# Mutating a minibinder against L-dopachrome isomerase

The target was L-dopachrome isomerase from Pleocyemata.

Target sequence: MPILQITTNVPKEKVTPDVLTTLSKMIAEMLGKSEAYCMVHVVPDQLMTFGGTTEPCAVALFCSLGKLGVEENKSYAAKLYPYLETTLGIPSGRMYMSFRDMKTSEIGYKGTTFHEILGR

Starting binder: PDELFRELRRRLDEMDDLSVESIMAIKHEFKRKIEQIVAQIESEEERERVEDELYRRKPQILMSYV

Predicted complex (target, then binder):
């Protein structure tokens, strides 16, 4: 179920299909999960500020069913921030990333929730 | 119980597509395996402890694949 959503004022032209597919492989690998359940969503061209200025910035959401924690999240950030700076020009000091460990009852798929799909 | 979950991980690792249908099928299969293990335990206290452990661990393992 991994989801990486990035909302940014970076122009759409900088967000190539290669960026999306690379991010998808990265989150699957770092979480040790099937890429078939991963979603990457980049929303470019947004009206945003960081620190009161409009230079390149972003806000990101990283959701997973488990595999998140104090040390795990540090490792994920250490991989994602450099990649996004190199490819999209977003300085590491101008992006917040939220990590959300989802409960299986709080995420739906195929007309049900992962609580039903995974069971007990 | 550790052998059960080693088998579950192996089965999941071998799956080509990890579809919702396949996950629900293996979930049901392993629910029956848990029932068989628990039914063989004579001590009521041990049976309850083992049952709680097995039903707690099964979804955690499944969750790690999606």
């Amino acid at each position: 179920m991994p989801i990486l959503q990035i909302t940014t004022n970076v122009p759409k032209e900088k967000v190539t299909p290669d960026v999306l597919t690379t991010l998808s492989k990265m989150i699957a690998e770092m979480l040790g999960k099937s890429e078939a359940y991963c979603m990457v969503h980049v929303v470019p061209d947004q009206l945003m500020t960081f620190g009161g200025t409009t230079e390149p910035c972003a806000v990101a959401l990283f959701c997973s069913l488990g595999k998140l924690g104090v040390e795990e999240n540090k490792s994920y950030a250490a991989k994602l921030y450099p990649y996004l700076e190199t490819t999209l020009g977003i300085p590491s000091g101008r992006m917040y990333m939220s990590f959300r460990d989802m409960k299986t009852s709080e995420i739906g798929y195929k007309g049900t929730t992962f609580h039903e799909i995974l069971g007990r | 119980p550790d052998e059960l979950f080693r088998e579950l991980r192996r089965r999941l690792d071998e799956m080509d597509d990890l579809s919702v249908e396949s996950i629900m099928a293996i979930k049901h299969e392993f629910k029956r395996k848990i029932e068989q293990i628990v039914a063989q335990i004579e001590s009521e206290e041990e049976r309850e402890r083992v049952e709680d452990e097995l039903y707690r661990r099964k979804p955690q393992i499944l969750m790690s694949y999606v």

All structures here, and all verdicts on whether a mutation helped, hurt or left binding alone, were computed rather than measured.

## Leu62Tyr

Leu62, in the binder's third helix, rested against the target's Leu118. Per the model, Leu62Tyr moved binding downward, so the starting design remained the reference. The tyrosine still met Leu118, and the binder's Tyr65 gained a backbone hydrogen bond with the target's Ser34. These contacts don't explain the decline, though a large ring may fit here less comfortably than leucine.

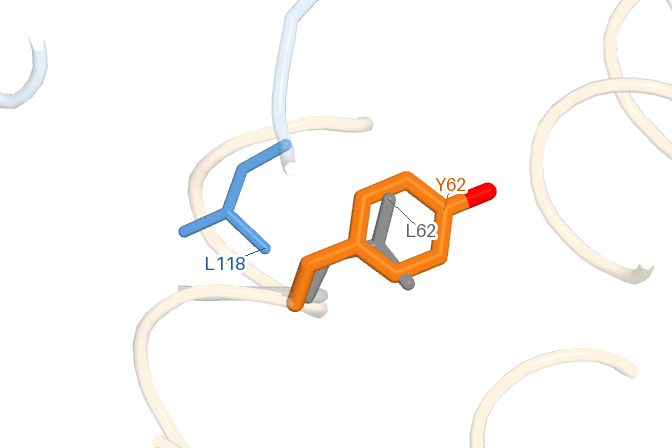
Leu62Tyr beside the target's Leu118, with the old side chain in gray, the new one in orange and target residues in blue. Each close-up shows one of several predicted models, with close polar atoms joined by dashes; the text goes by what most predictions agree on, which may be fewer bonds.

## Lys58Arg + Pro59Ala

Both third-helix residues lay against the target's Arg120, and Lys58 also hydrogen-bonded to its backbone. In terms of predicted binding, Lys58Arg + Pro59Ala was an improvement, and it became the reference.

Arg58 only grazed the target's Gly119, and Ala59 lightly brushed Leu118 through Arg120, but the binder's Asp52 gained a salt bridge with Arg120. Removing a proline may have relaxed the helix and allowed that pairing, although neither mutation was tried alone.

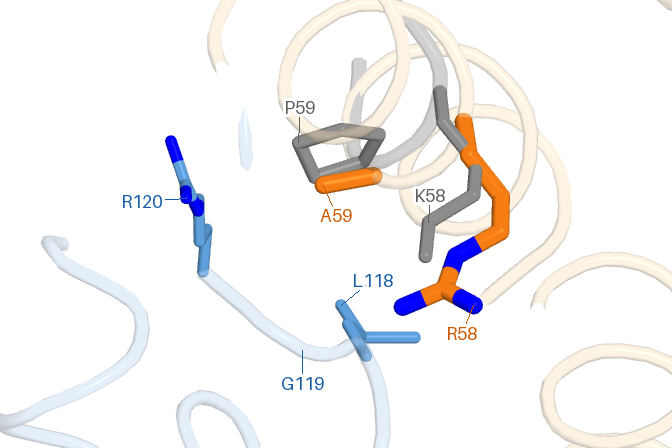
Lys58Arg + Pro59Ala near the target's Leu118, Gly119 and Arg120.

## Lys27Arg + His28Asp

In the binder's second helix, Lys27 hydrogen-bonded to the backbones of the target's Glu116 and Ile117 and leaned on Ile117 and Leu118. His28 had no lasting target contact. Lys27Arg + His28Asp pushed modelled binding upward and was carried forward.

Arg27 kept the hydrogen bonds and the Leu118 contact, while Asp28 stayed clear of the target. Arginine's broad, positive tip may suit the backbone carbonyls at this helix end, but an indirect contribution from Asp28 is also possible.

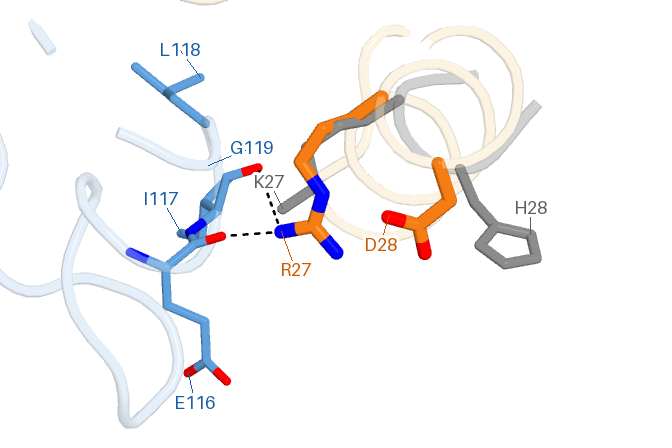
Lys27Arg + His28Asp beside the target's Glu116 through Gly119.

## Arg27Leu + Ala59Gly

The binder's Arg27 engaged the target's Glu116, Ile117 and Leu118, and Ala59 now sat against Arg120. The predicted effect of Arg27Leu + Ala59Gly was strongly unfavorable.

Leu27 reached Leu118 but could not supply side-chain hydrogen bonds, and Gly59 only skimmed Leu118. The binder's Ile23 and Leu62 also came away from the target's Tyr37 and Leu118, respectively. The lost polar anchor and a helix loosened by glycine could both have contributed.

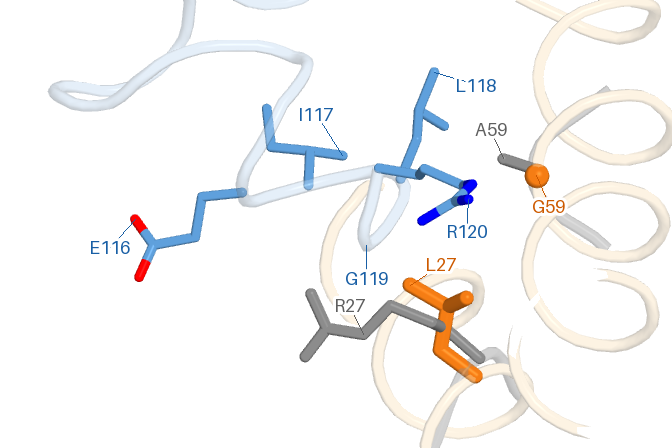
Arg27Leu + Ala59Gly near the target's Glu116 through Arg120.

## Arg27Asp

This variant changed only the binder's Arg27, with its hold on the target's backbone and Leu118. According to the model, binding fell far below the reference.

Asp27 lost the hydrogen bonds and hardly reached Leu118. The binder's Arg58 picked up a hydrogen bond to the Leu118 backbone, but Ala59 left Arg120. A short, negative side chain is probably a poor match for carbonyl oxygens, which need a donor that can reach them.

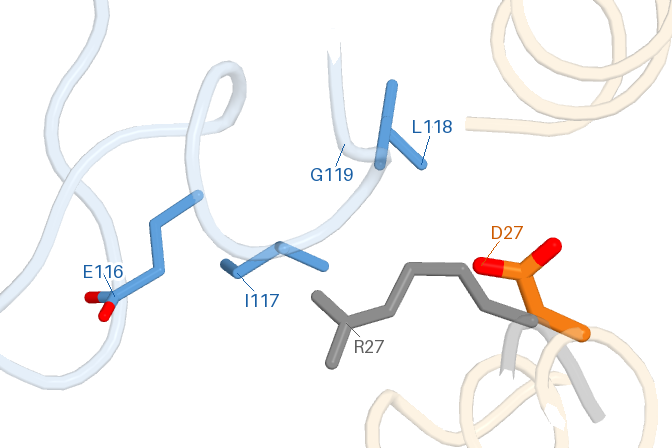
Arg27Asp beside the target's Glu116 through Gly119.

## Tyr55Gln + Ala59Val

On the third helix, Tyr55 made only glancing contact with the target's Arg120, while Ala59 rested on it. For predicted binding, Tyr55Gln + Ala59Val was neither a gain nor a loss, and the reference stood.

Both new residues met Arg120, Val59 added Leu118, and the binder's Arg58 bonded to the Leu118 backbone. However, Arg27 lost its hydrogen bond to the target's Ile117, and Leu62 slipped off Leu118. These changes may have cancelled out.

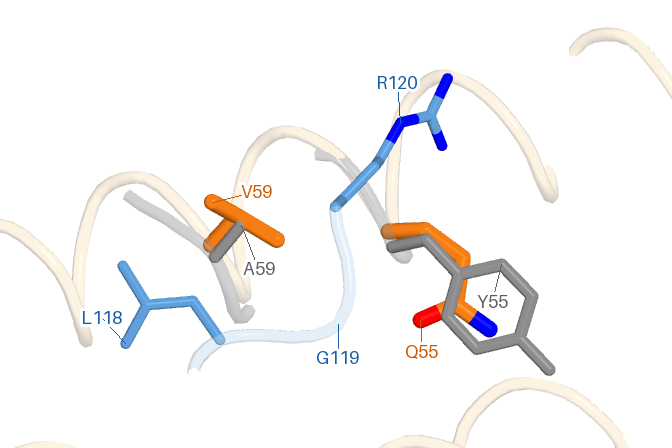
Tyr55Gln + Ala59Val near the target's Leu118, Gly119 and Arg120.

## Ile23Gln + Met63Leu

Ile23, in the second helix, lay against the target's Tyr37. Met63, in the third, touched the target's Leu65 and Leu118 and hydrogen-bonded through its backbone to Lys33. Ile23Gln + Met63Leu drove computed binding sharply downward.

Gln23 traded nonpolar contact for a hydrogen bond to Tyr37. Leu63 kept Lys33 and Leu65 but missed Leu118. The binder's Arg56 gained contact with Arg120, which apparently could not offset the hydrophobic packing lost at both mutated sites.

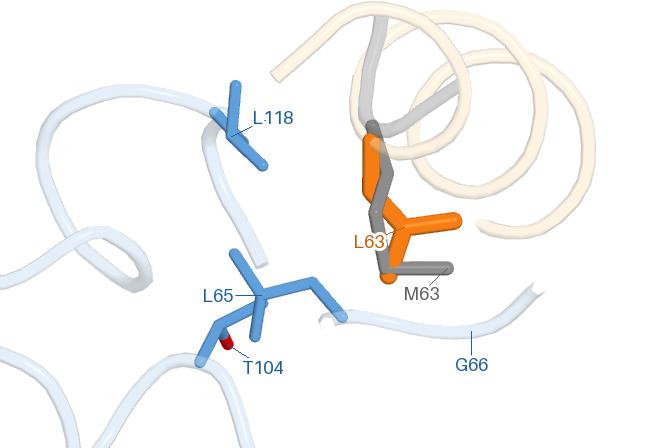
Met63Leu among the target's Leu65, Gly66, Thr104 and Leu118.

## Ala59Leu + Ser64Ile

The binder's Ala59 sat against the target's Arg120, and Ser64 brushed Gly32, Lys33 and Lys67. Ala59Leu + Ser64Ile came out neutral for predicted binding and was not kept.

Leu59 reached both Leu118 and Arg120, while Ile64 remained as peripheral as the serine. The binder's Met63 lost Leu118, so the added bulk may simply have exchanged one contact for another.

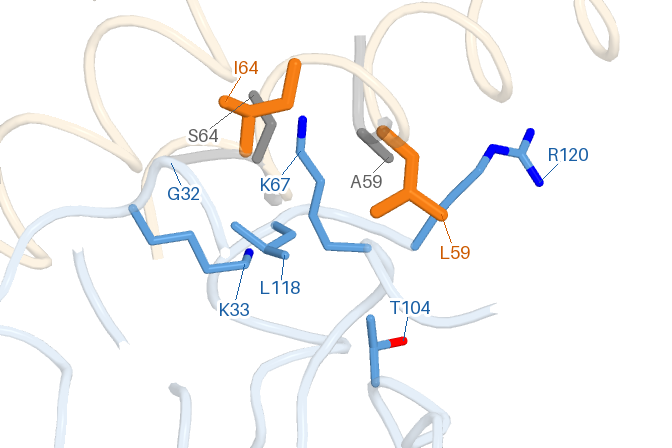
Ala59Leu + Ser64Ile with the target's Gly32, Lys33, Lys67, Thr104, Leu118 and Arg120.

## Tyr55Asp

The binder's Tyr55 only skirted the target's Arg120. Per the model, Tyr55Asp moved binding upward, making this variant the reference.

Asp55 settled against Arg120 and formed a salt bridge with it. The binder's Arg56 also met Arg120 and Arg58 bonded to the Leu118 backbone, while Arg27 gave up its Ile117 bond and Leu62 loosened from Leu118. Much the same shifts had accompanied uncharged Gln55, alongside Val59, without benefit, which points to charge pairing as the likely reason.

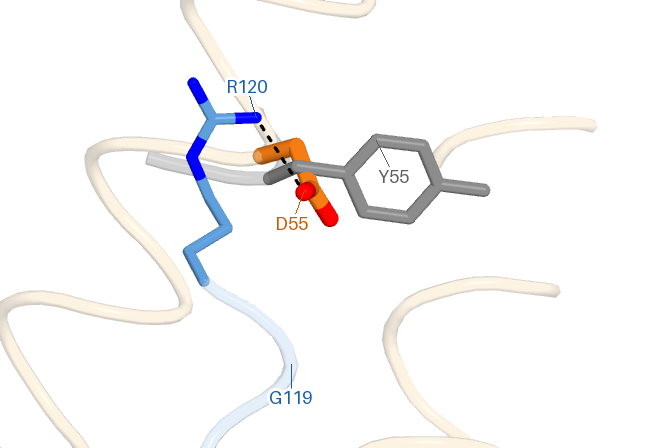
Tyr55Asp beside the target's Gly119 and Arg120.

## Ile37Met + Tyr65Arg

The binder's Ile37, in the second helix, had no persistent target contact, and its Tyr65, ending the third, grazed the target's Lys33 and Ser34. In modelled binding, Ile37Met + Tyr65Arg was about level with the reference, which stayed.

Met37 remained off the interface. Arg65 made a backbone-to-backbone hydrogen bond with Ser34, which needs no particular side chain. Neither side chain seemed to matter much to the target.

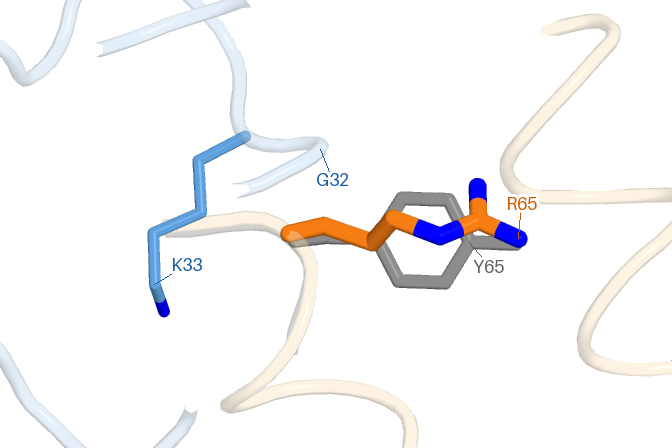
Tyr65Arg near the target's Gly32 and Lys33.

## Arg56Phe + Leu62Ile

The binder's Arg56 lay against the target's Arg120, putting like charges close together, and Leu62 now only brushed Leu118. Basically, Arg56Phe + Leu62Ile left predicted binding where it was, and it was set aside.

Phe56 kept the Arg120 contact without the repulsion, and Ile62 closed in on Leu118. Meanwhile, the binder's Asp55 sat less snugly against Arg120 and Val66 lost Leu118, perhaps consuming any gain.

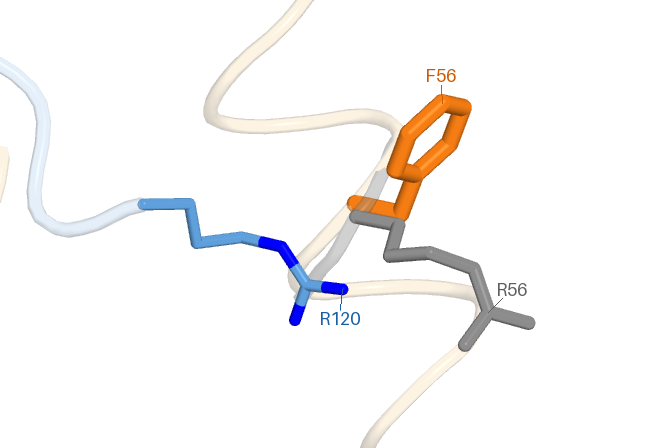
Arg56Phe beside the target's Arg120.

## Ile23Arg + Met63Trp

The binder's Ile23 rested on the target's Tyr37, while Met63 bridged Leu65 and Leu118. The computed effect of Ile23Arg + Met63Trp on binding was heavily unfavorable.

Arg23 hydrogen-bonded to Tyr37 instead of packing against it. Trp63 kept its backbone bond to Lys33 and its Leu118 contact, but left Leu65 for Thr104 and Arg120. Elsewhere, the binder's Leu18 and Met24 gained contacts, and Arg58 drew near the like-charged Arg120. A polar residue at 23, an oversized one at 63, or both probably spoiled the fit.

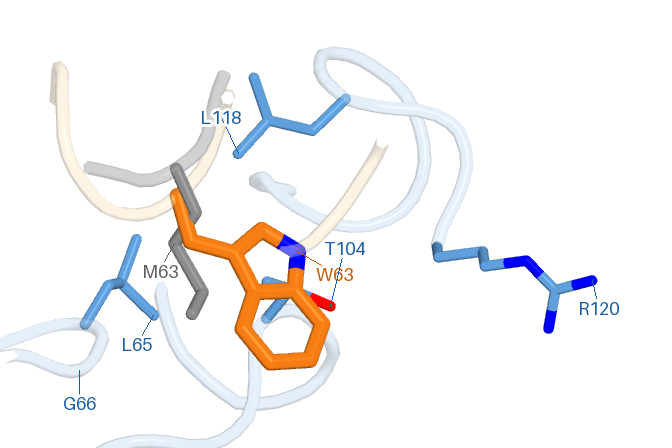
Met63Trp among the target's Leu65, Gly66, Thr104, Leu118 and Arg120.

## Met24Val + Ser64His

Met24, in the second helix, covered the target's Ile117, and Ser64 lightly touched Gly32, Lys33 and Lys67. With Met24Val + Ser64His, the model put binding below the reference.

The shorter Val24 scarcely reached Ile117, while His64 leaned on Lys67. The binder's Arg27 regained its Ile117 bond, but Asp55 lost its salt bridge. That loss and the thinner cover over Ile117 are both plausible causes.

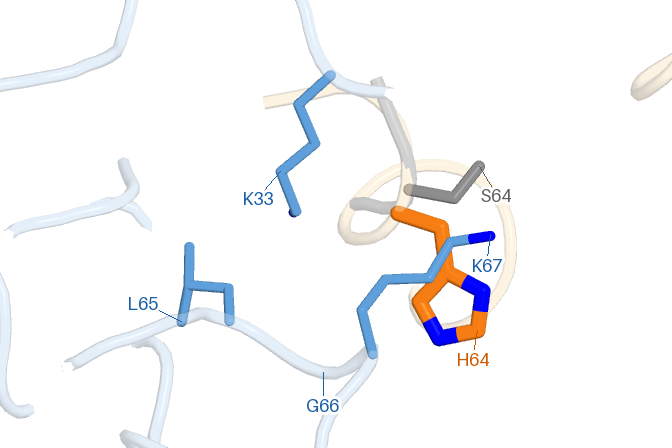
Ser64His near the target's Lys33, Leu65, Gly66 and Lys67.

## Leu62Phe + Met63Leu

The binder's Leu62 grazed the target's Leu118, while Met63 contacted both Leu118 and Leu65. For predicted binding, Leu62Phe + Met63Leu was a step backward.

Phe62 met Leu118 and the binder's Arg27 recovered its Ile117 bond, but Leu63 again fell short of Leu118. A ring at 62 apparently could not replace methionine's reach and, given the earlier tyrosine, may itself have been a liability.

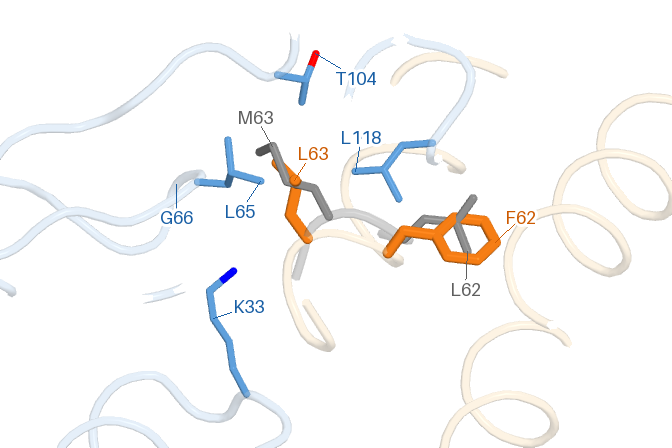
Leu62Phe + Met63Leu with the target's Lys33, Leu65, Gly66, Thr104 and Leu118.

## Met24Glu + Met63Gln

These two binder methionines lay against hydrophobic target residues, Met24 on Ile117 and Met63 on Leu65 and Leu118. Met24Glu + Met63Gln pushed modelled binding downward.

Both replacements kept those contacts. Gln63 added a hydrogen bond to the Leu65 backbone and Arg27 regained its Ile117 bond, but the binder's Asp55 lost Arg120 altogether. Besides that broken salt bridge, shielding polar groups from water against greasy side chains probably carried a cost.

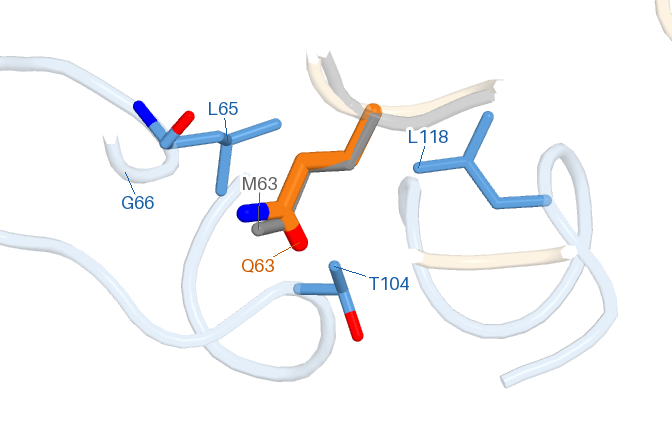
Met63Gln among the target's Leu65, Gly66, Thr104 and Leu118.

## Arg27Asp + Ser64Lys

The binder's Arg27 hydrogen-bonded to the target's Glu116 backbone and rested on Leu118, while Ser64 skimmed Gly32, Lys33 and Lys67. Arg27Asp + Ser64Lys was predicted to be very unfavorable for binding.

Asp27 only brushed Ile117 and Leu118, Lys64 lay against Lys67, and the binder's Asp55 parted from Arg120. Arg27Asp alone had caused a large drop in an earlier reference, so it likely explains much of this one.

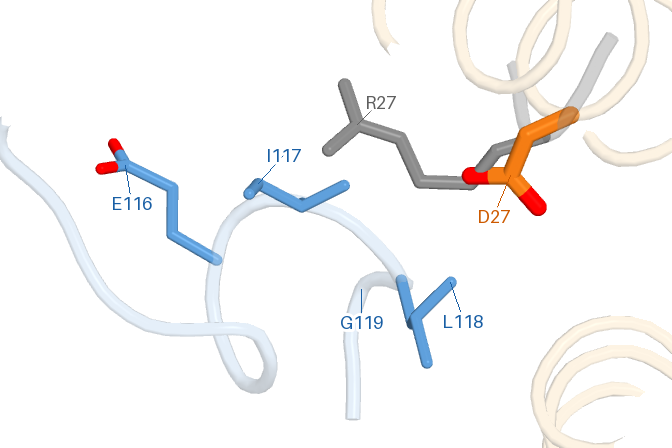
Arg27Asp near the target's Glu116 through Gly119.

## The final design and what the target wants

The best design overall combined Lys27Arg + His28Asp + Tyr55Asp + Lys58Arg + Pro59Ala. It was predicted to bind far better than the start, with a confidently modelled interface.

Final binder: PDELFRELRRRLDEMDDLSVESIMAIRDEFKRKIEQIVAQIESEEERERVEDELDRRRAQILMSYV

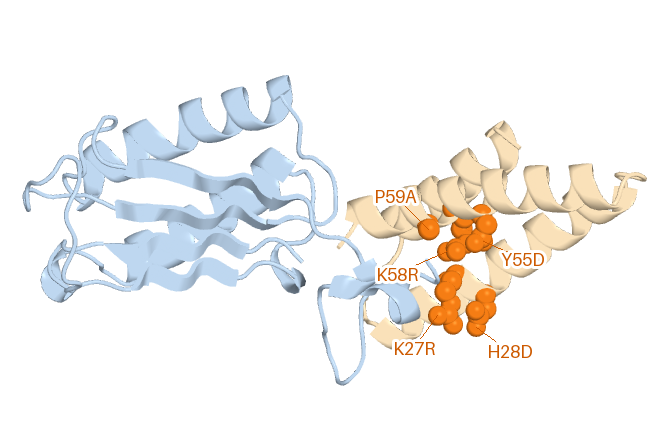
The final complex, with the target in pale blue, the binder in pale orange and side chains that differ from the start as orange spheres.

The predictions favor a long, positive hydrogen-bond donor at binder position 27, facing the target's backbone around Glu116, and acidic residues at 52 and 55 to pair with the target's Arg120. Arg58 and Ala59 helped as a pair, and larger nonpolar residues at 59 brought no evident gain.

They also favor keeping the binder's hydrophobic contacts: Ile23 on Tyr37, Met24 on Ile117, and flexible Met63 across Leu65 and Leu118. Every variant that altered these fared worse, though each carried a second mutation. The binder's Leu18, Val20 and Val66 also held the interface, but were never varied.

The predictions argue against aspartate at 27 most clearly, and against tyrosine at 62. With less certainty, they discourage leucine at 27, glycine at 59, phenylalanine at 62, and trading hydrophobic packing for polar groups at 23, 24 or 63, even when a new hydrogen bond appears.